Designing a minibinder against an aminotransferase class I/II domain-containing protein

The target is an aminotransferase class I/II domain-containing protein from Tengunoibacter tsumagoiensis.

Target sequence: MALADFIAEGHFTRHLRRMRLLYIERRNALIDALTQEMGDMLNIPVPEAGMHLMAWLPEGMSAHLASQQAAAYDLHIMPISQSRPSQRDGLLFGFASATPKELRAGVKTLAKALRKKRPEL

Starting minibinder sequence: SSEGYVIINLRNPTPEEREEARKEGRKELEKYRKKYPDHNVRLRIYLQENADGSTDMYVIIVVQEPQ

Co-folded model of the target and the binder:
């Protein structure tokens, strides 16, 4: 009884530590990519915890339109609107299910979409 | 497609302010569900610790078209 519980507890603790390291790796990959590719455009608060990252768009840039542009490149990011006109729109990123490579590729696609001029809609 | 609407944004909220924000969020959720009866409407609450030590609380209504 005690040995089996101790072994199971040790395995569970090691699993949790490994998942935390993967989370940190993926979070940092997303932050680094956003800063590198779009640091001149986005305000990226440094999250300490959480499964999501909020990044704020420049004044006047619509999160709805940005999300539509990203969708043209098969990138799924949730647009976030705020209630006051003076408040910036945001983009909400989930990173827990993506590898660093996927996150970097997705950010490059997003940057391309947001910088690309579109014909009038 | 899904869109989020921040209905409450608080900086460094006290526990009491967090609870009141949750109550208001539930109230707004019901309003949005009536407004969008054919959509999947959810309440999402997000806490973010900032580099300067502050905490932001976002109460968000997510409106999603049915799959």
């Amino acid at each position: 009884m005690a040995l089996a519980d101790f072994i199971a507890e040790g395995h569970f603790t090691r699993h949790l530590r490994r998942m935390r390291l993967l989370y940190i790796e993926r979070r940092n990959a997303l932050i680094d990519a956003l800063t590198q590719e779009m640091g001149d455009m986005l305000n990226i608060p440094v999250p300490e915890a959480g499964m999501h990252l909020m990044a704020w768009l420049p004044e006047g840039m619509s999160a709805h339109l940005a999300s539509q542009q990203a969708a043209a490149y098969d990138l799924h990011i949730m647009p976030i609107s705020q209630s006051r006109p003076s408040q910036r729109d945001g983009l909400l990123f989930g990173f827990a299910s993506a590898t660093p490579k996927e996150l970097r590729a997705g950010v490059k696609t997003l940057a391309k979409a947001l910088r690309k001029k579109r014909p009038e809609l | 497609s899904s869109e989020g609407y921040v209905i409450i944004n608080l900086r460094n909220p006290t526990p009491e302010e967090r609870e009141e924000a949750r109550k208001e969020g539930r109230k707004e959720l019901e309003k949005y569900r009536k407004k969008y009866p054919d959509h999947n409407v959810r309440l999402r609450i997000y806490l973010q610790e900032n580099a300067d030590g502050s905490t932001d609380m976002y109460v968000i209504i997510v409106v999603q078209e049915p799959q």

All structures and changes in binding described here are computed by a model, not measured.

What happens when Gly4, in the binder's first strand, is changed to Ile? The mutant ranks worse than its parent, the starting design. Gly4 forms backbone hydrogen bonds with the target's Pro79 and Ser81, whereas the Ile mutant has no reliably modelled position on the target. A branched side chain may keep the two backbones from coming close enough to pair.

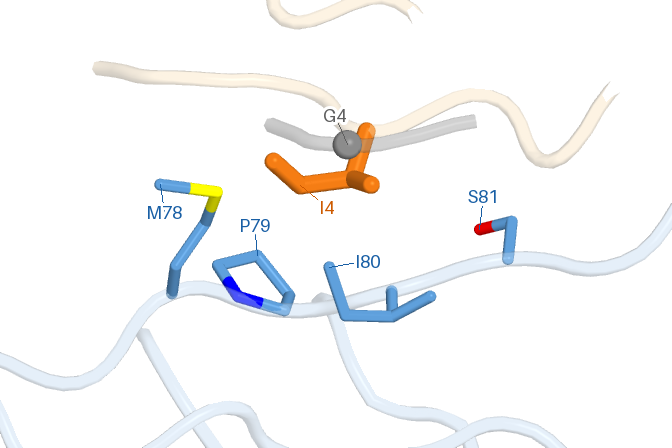
Gly4 to Ile laid onto the parent's pose near target residues Met78 to Ser81, with the old side chain gray, the new one orange and the target's residues blue. Each close-up shows one of several predicted models, with close polar atoms joined by dashes; the text goes by what most predictions agree on, which may be fewer bonds.

How does Glu3 to Val, one position earlier in that strand, fare? Predicted affinity is lower. The parent's Glu3 hydrogen bonds to the target's His64 and rests against its Pro79, but with Val the model cannot place the binder with confidence. Val is short and nonpolar, so it probably neither reaches His64 nor offers anything in place of the bond.

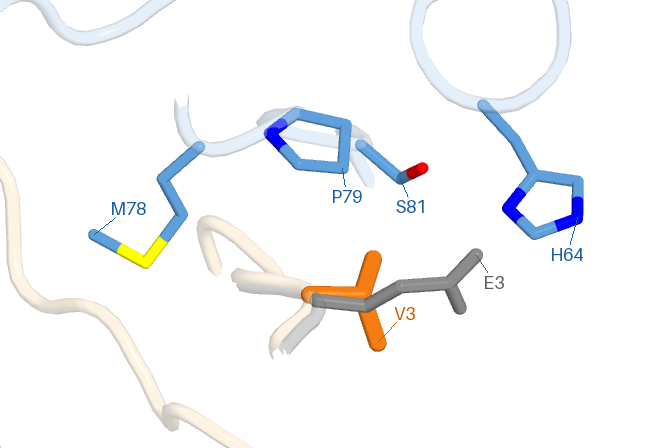
Glu3 to Val, with the target's His64, Met78, Pro79 and Ser81.

What about Glu3 to Gln? This replacement is predicted to be tolerated, and the parent stays. Gln still lies against the target's Pro79, and it trades the hydrogen bond to His64 for bonds to Ser81 and the Pro79 backbone. The even exchange suggests that the negative charge is dispensable here.

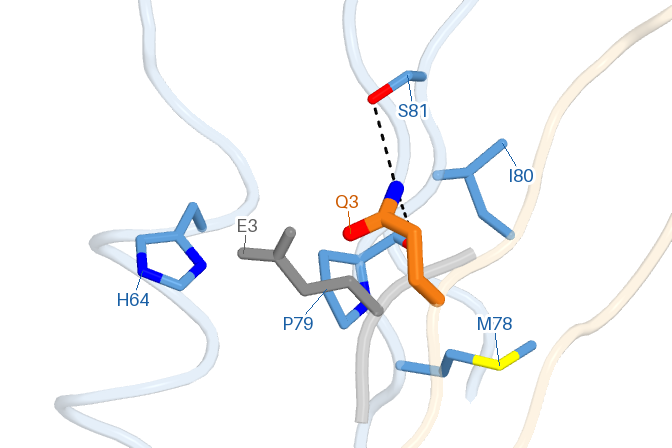
Glu3 to Gln, with the target's His64 and Met78 to Ser81.

What is the effect of Ile60 to Lys, in the binder's third strand? The mutant is expected to be a much weaker binder. Ile60 makes a hydrophobic contact with the target's Ile80, and with Lys no dependable complex emerges. Burying a charge against a nonpolar surface is costly, which is the likely explanation.

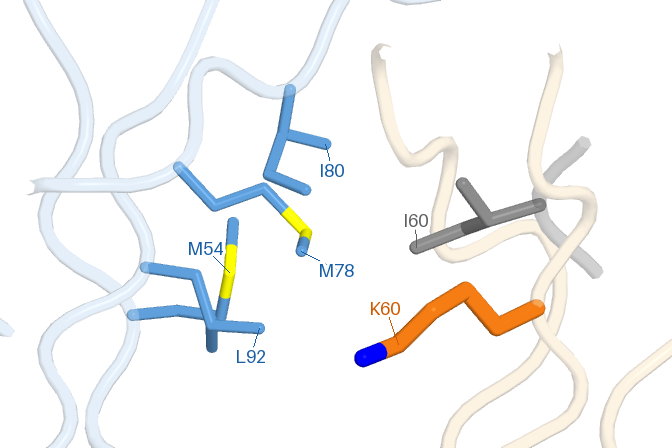
Ile60 to Lys, with the target's Met54, Met78, Ile80 and Leu92.

How does Asn50 to Phe, in the binder's second strand, compare with the parent? It ranks about the same and is not kept. Asn50 only grazes the target's Pro45 and Val46, while the Phe ring settles against both and against Pro47. That nonpolar loop seems a natural partner for a ring, yet the added contact brings no predicted benefit.

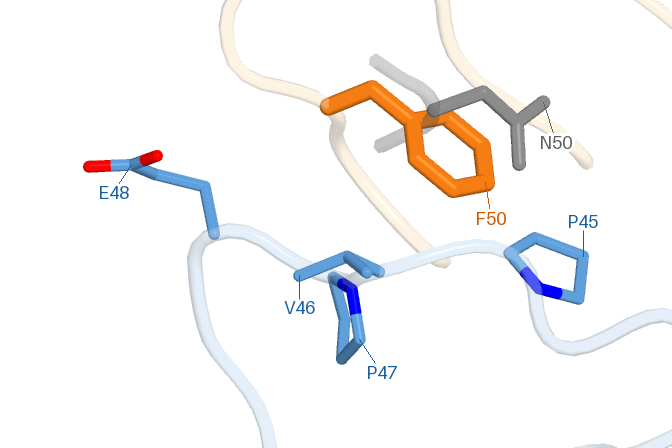
Asn50 to Phe, with target residues Pro45 to Glu48.

What does Glu3 to Tyr do? Predicted affinity is much higher, and this mutant becomes the parent. Tyr gives up the hydrogen bond to the target's His64 and instead packs against both His64 and Pro79, whose rings plausibly suit a broad aromatic face. The second strand also gains contacts: the binder's Leu47 pairs backbone to backbone with the target's Glu48, and the binder's Gln48 touches the target's Met54 and hydrogen bonds to its backbone. Part of the benefit may therefore come from a better overall fit.

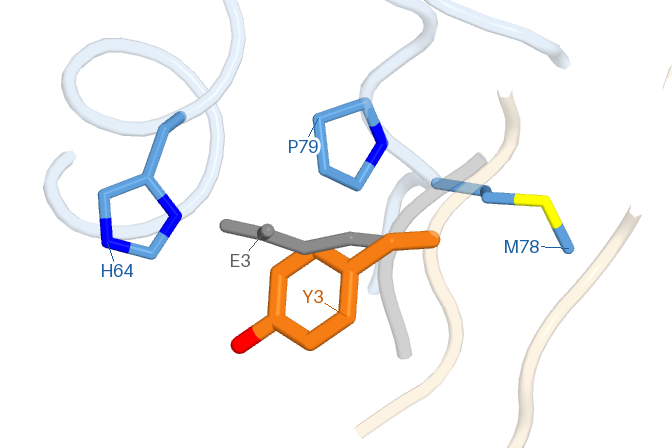
Glu3 to Tyr, with the target's His64, Met78 and Pro79.

With Tyr3 in place, what comes of Asn50 to Gln? The ranking is essentially unchanged, so Asn stays. In this parent Asn50 just brushes the target's Pro45, and the longer Gln reaches a hydrogen bond with the target's Asn43. As with Phe, a new contact makes little difference, suggesting that this position is peripheral.

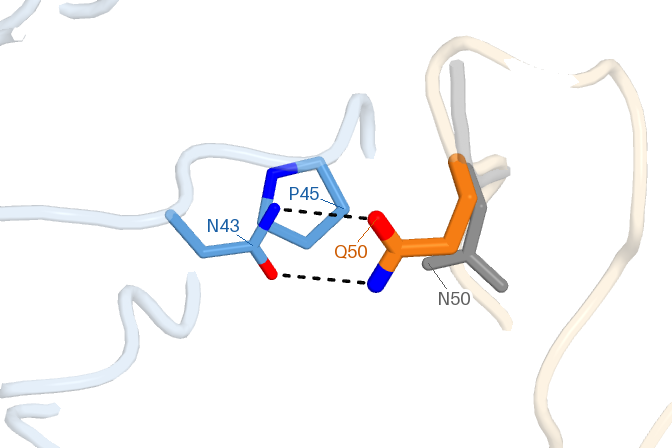
Asn50 to Gln, with the target's Asn43 and Pro45.

How does the design respond to Arg44 to Glu, in the second strand? The replacement is predicted to be very damaging. Arg44 has only glancing contact with the target's His52, Met78 and Leu92, and Glu retains just the one with Met78. Elsewhere, the binder's Val6 loses contact with the target's Gln82, and the binder's Leu47 and Thr55 lose, respectively, their packing and hydrogen bond with the target's Glu48. An acid beside this largely nonpolar patch may shift the whole binder.

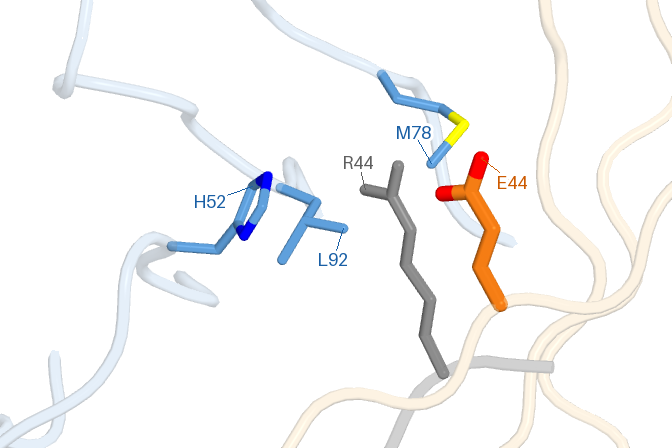
Arg44 to Glu, with the target's His52, Met78 and Leu92.

What follows from Gly4 to Tyr? The mutant ranks far lower than the parent. Glycine's backbone bonds to the target's Pro79 and Ser81 give way to a complex too uncertain to interpret. The ring that serves well at position 3 probably finds no room one residue along, where a strand's side chain points the opposite way.

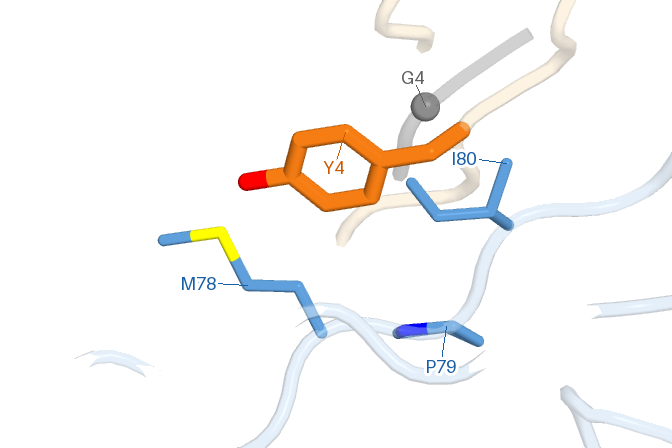
Gly4 to Tyr, with the target's Met78, Pro79 and Ile80.

Where does Glu49 to Trp, in the second strand, leave the design? Its predicted affinity is much lower. Trp keeps the backbone hydrogen bond that Glu49 makes with the target's Val46 and adds packing against the target's Glu48, but the binder's Thr55 loses its hydrogen bond to that same glutamate. The large ring may disturb this polar contact, although one lost bond hardly explains so large a drop.

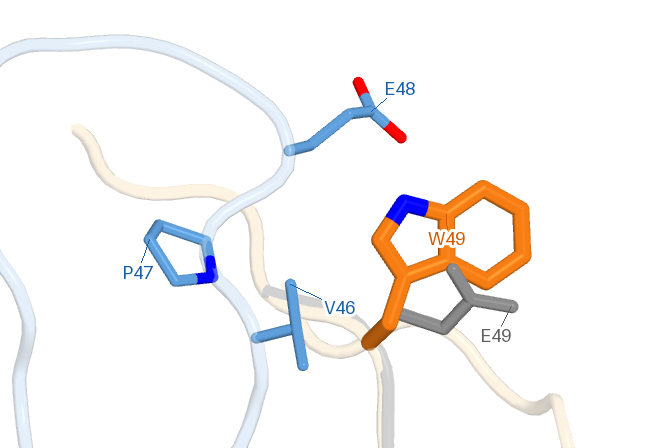
Glu49 to Trp, with the target's Val46, Pro47 and Glu48.

What is the result of Gly4 to Met? This mutant is expected to be a far weaker binder. In place of the backbone pairing with the target's Pro79 and Ser81, the model finds no convincing arrangement. Met is flexible and unbranched, so the difficulty at this position appears to be bulk rather than a particular shape.

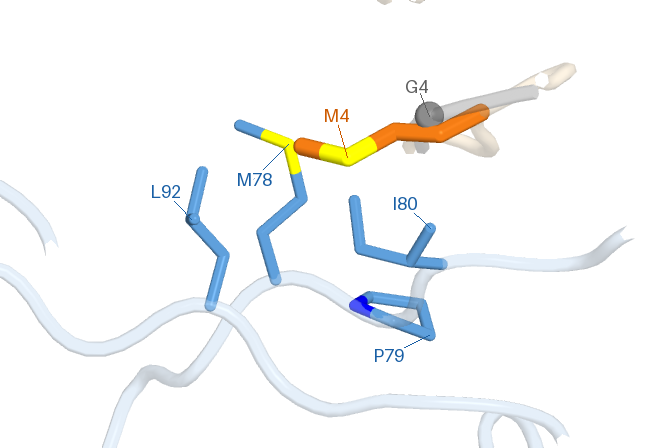
Gly4 to Met laid onto the parent's pose, with the target's Met78, Pro79, Ile80 and Leu92.

How does the binder's Gln48 to Val, in the second strand, turn out? It ranks much worse. Gln48 lies against the target's Pro45, Pro47 and Met54 and hydrogen bonds to the Met54 backbone, while the Val mutant cannot be positioned reliably. Val has neither the length nor the amide of Gln, and either could matter.

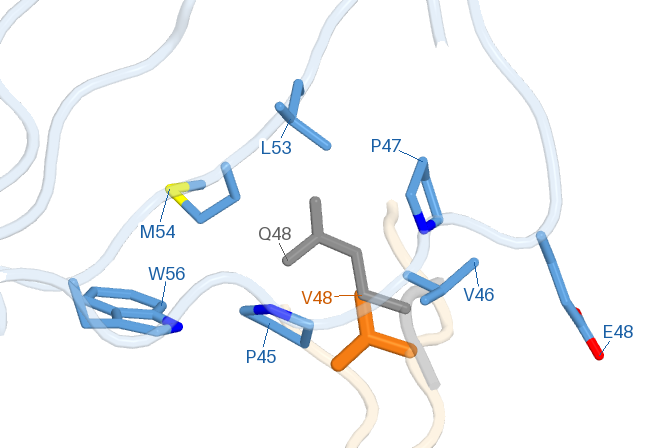
Gln48 to Val, with target residues Pro45 to Glu48, Leu53, Met54 and Trp56.

What does Tyr58 to Met, in the third strand, change? It is predicted to be tolerated, with no clear gain, and the parent keeps Tyr. Both side chains pack against the target's Met54 and Trp56. Nearby, the binder's Gln48 picks up contact with the target's Val46, while the binder's Ile60 loses touch with Met54. Hydrophobic coverage seems to be enough here, with or without a ring.

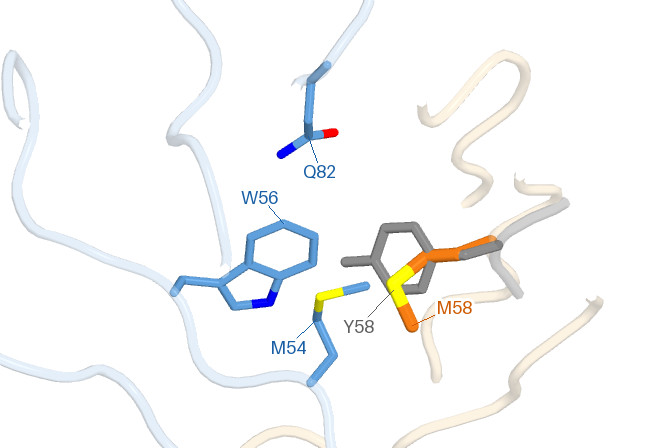
Tyr58 to Met, with the target's Met54, Trp56 and Gln82.

How does Val6 to Tyr, in the first strand, perform? Predicted affinity is sharply lower. Val6 pairs its backbone with the target's Ser81 and sits against Gln82, but Tyr leaves the binder's placement in doubt. As at position 4, a larger side chain probably crowds a stretch where the backbones need to meet.

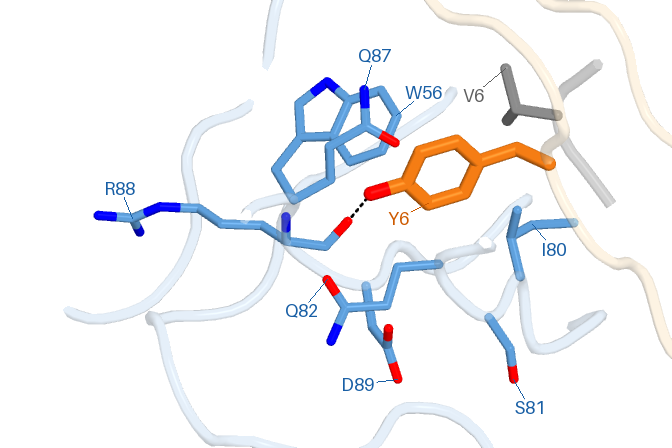
Val6 to Tyr, with target residues including Trp56, Ile80, Ser81, Gln82 and Gln87.

What happens with Tyr3 to Ile? The mutant ranks far lower. Ile still touches the target's Pro79 but no longer His64. The binder's Leu47 also loses its backbone bond and packing with the target's Glu48, and the binder's Gln48 stops packing against the target's Met54. Together with the Val result, this suggests that position 3 needs reach, and that being hydrophobic is not sufficient.

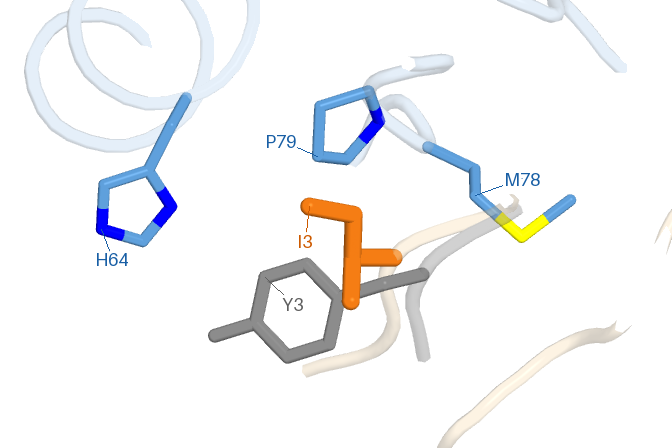
Tyr3 to Ile, with the target's His64, Met78 and Pro79.

What is the outcome of Arg44 to Ile? It is predicted to be advantageous, and the mutant, carrying Tyr3 and Ile44, becomes the parent. Ile itself only skims the target's His52 and Leu92, and the slight contact Arg had with Met78 is gone. The larger changes lie elsewhere: the binder's Arg18, in its helix, forms a salt bridge with the target's Glu48, and the binder's Tyr46 gains packing against the target's Pro47 and Leu53. Meanwhile the binder's Gln48 lets go of Pro47 and Met54. An uncharged residue that favors strands may let the binder settle better, which would also fit the poor showing of Glu.

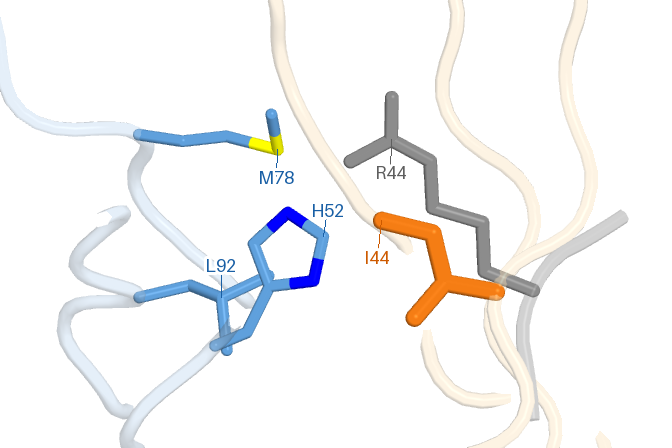
Arg44 to Ile, with the target's His52, Met78 and Leu92.

In this parent, how does the binder's Gln48 to Met fare? The replacement is predicted to be strongly damaging. Gln48 now touches the target's Pro45 and hydrogen bonds to its Trp56. Met keeps the Pro45 contact but not the bond, and the binder's Ile60 comes away from the target's Ile80. Since Met is similar in length to Gln, this result and the Val one point to the amide as the important feature.

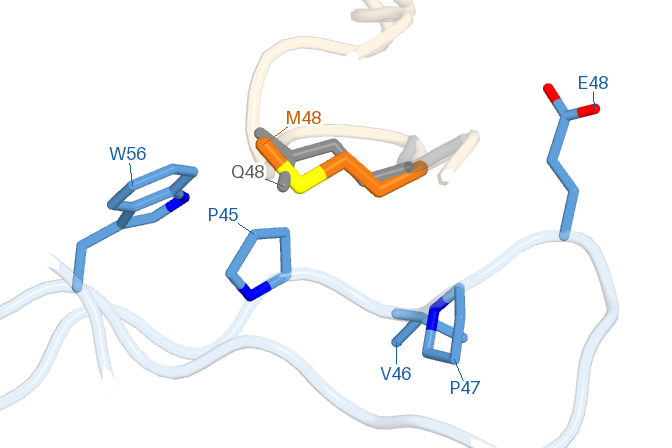
Gln48 to Met, with target residues Pro45 to Glu48 and Trp56.

And what of Gly4 to Leu? It ranks far worse than the parent. Gly4 still bonds through its backbone to the target's Pro79 and Ser81, whereas Leu yields no trustworthy model of the complex. The result matches Ile, Tyr and Met in suggesting too little space for a large side chain.

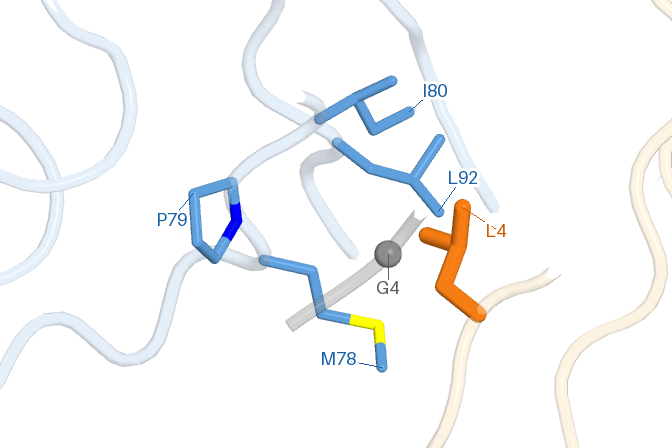
Gly4 to Leu, with the target's Met78, Pro79, Ile80 and Leu92.

The best design overall carries Glu3 to Tyr and Arg44 to Ile. It ranks far higher than the starting design, and its interface is predicted with confidence.

Final sequence: SSYGYVIINLRNPTPEEREEARKEGRKELEKYRKKYPDHNVRLIIYLQENADGSTDMYVIIVVQEPQ

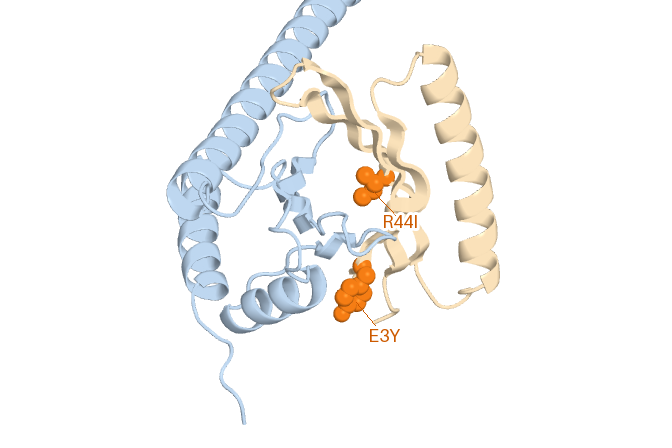
The whole final complex, with the target pale blue, the binder pale orange and the side chains that differ from the start as orange spheres.

For this target, the predictions favor a binder that pairs backbones at two sites. The binder's Gly4 and Val6 bond to the target strand at Pro79 and Ser81, and its Leu47 and Glu49 bond to the target loop at Glu48 and Val46. Position 4 does best as glycine and position 6 as the compact valine, while position 3 favors an aromatic ring spanning the target's His64 and Pro79.

The modelled interface is otherwise largely hydrophobic. The binder's Tyr46 covers the target's Pro47, His52 to Met54 and Leu92, and binder residues Tyr58, Ile60 and Val62 meet the target's Trp56, Ile80 and Met78, respectively. Of these three, only 58 and 60 are varied, with Met tolerated at 58. Binder position 44 favors Ile over either charged residue tried, and position 48 favors a Gln that can hydrogen bond. The binder's Arg18 adds a salt bridge to the target's Glu48, though its contribution is not tested separately.

In the binder, the predictions argue against bulk at positions 4 and 6, short branched residues at 3, an acid at 44, Val or Met at 48, Trp at 49 and Lys at 60. Extra contacts at position 50 bring no predicted gain.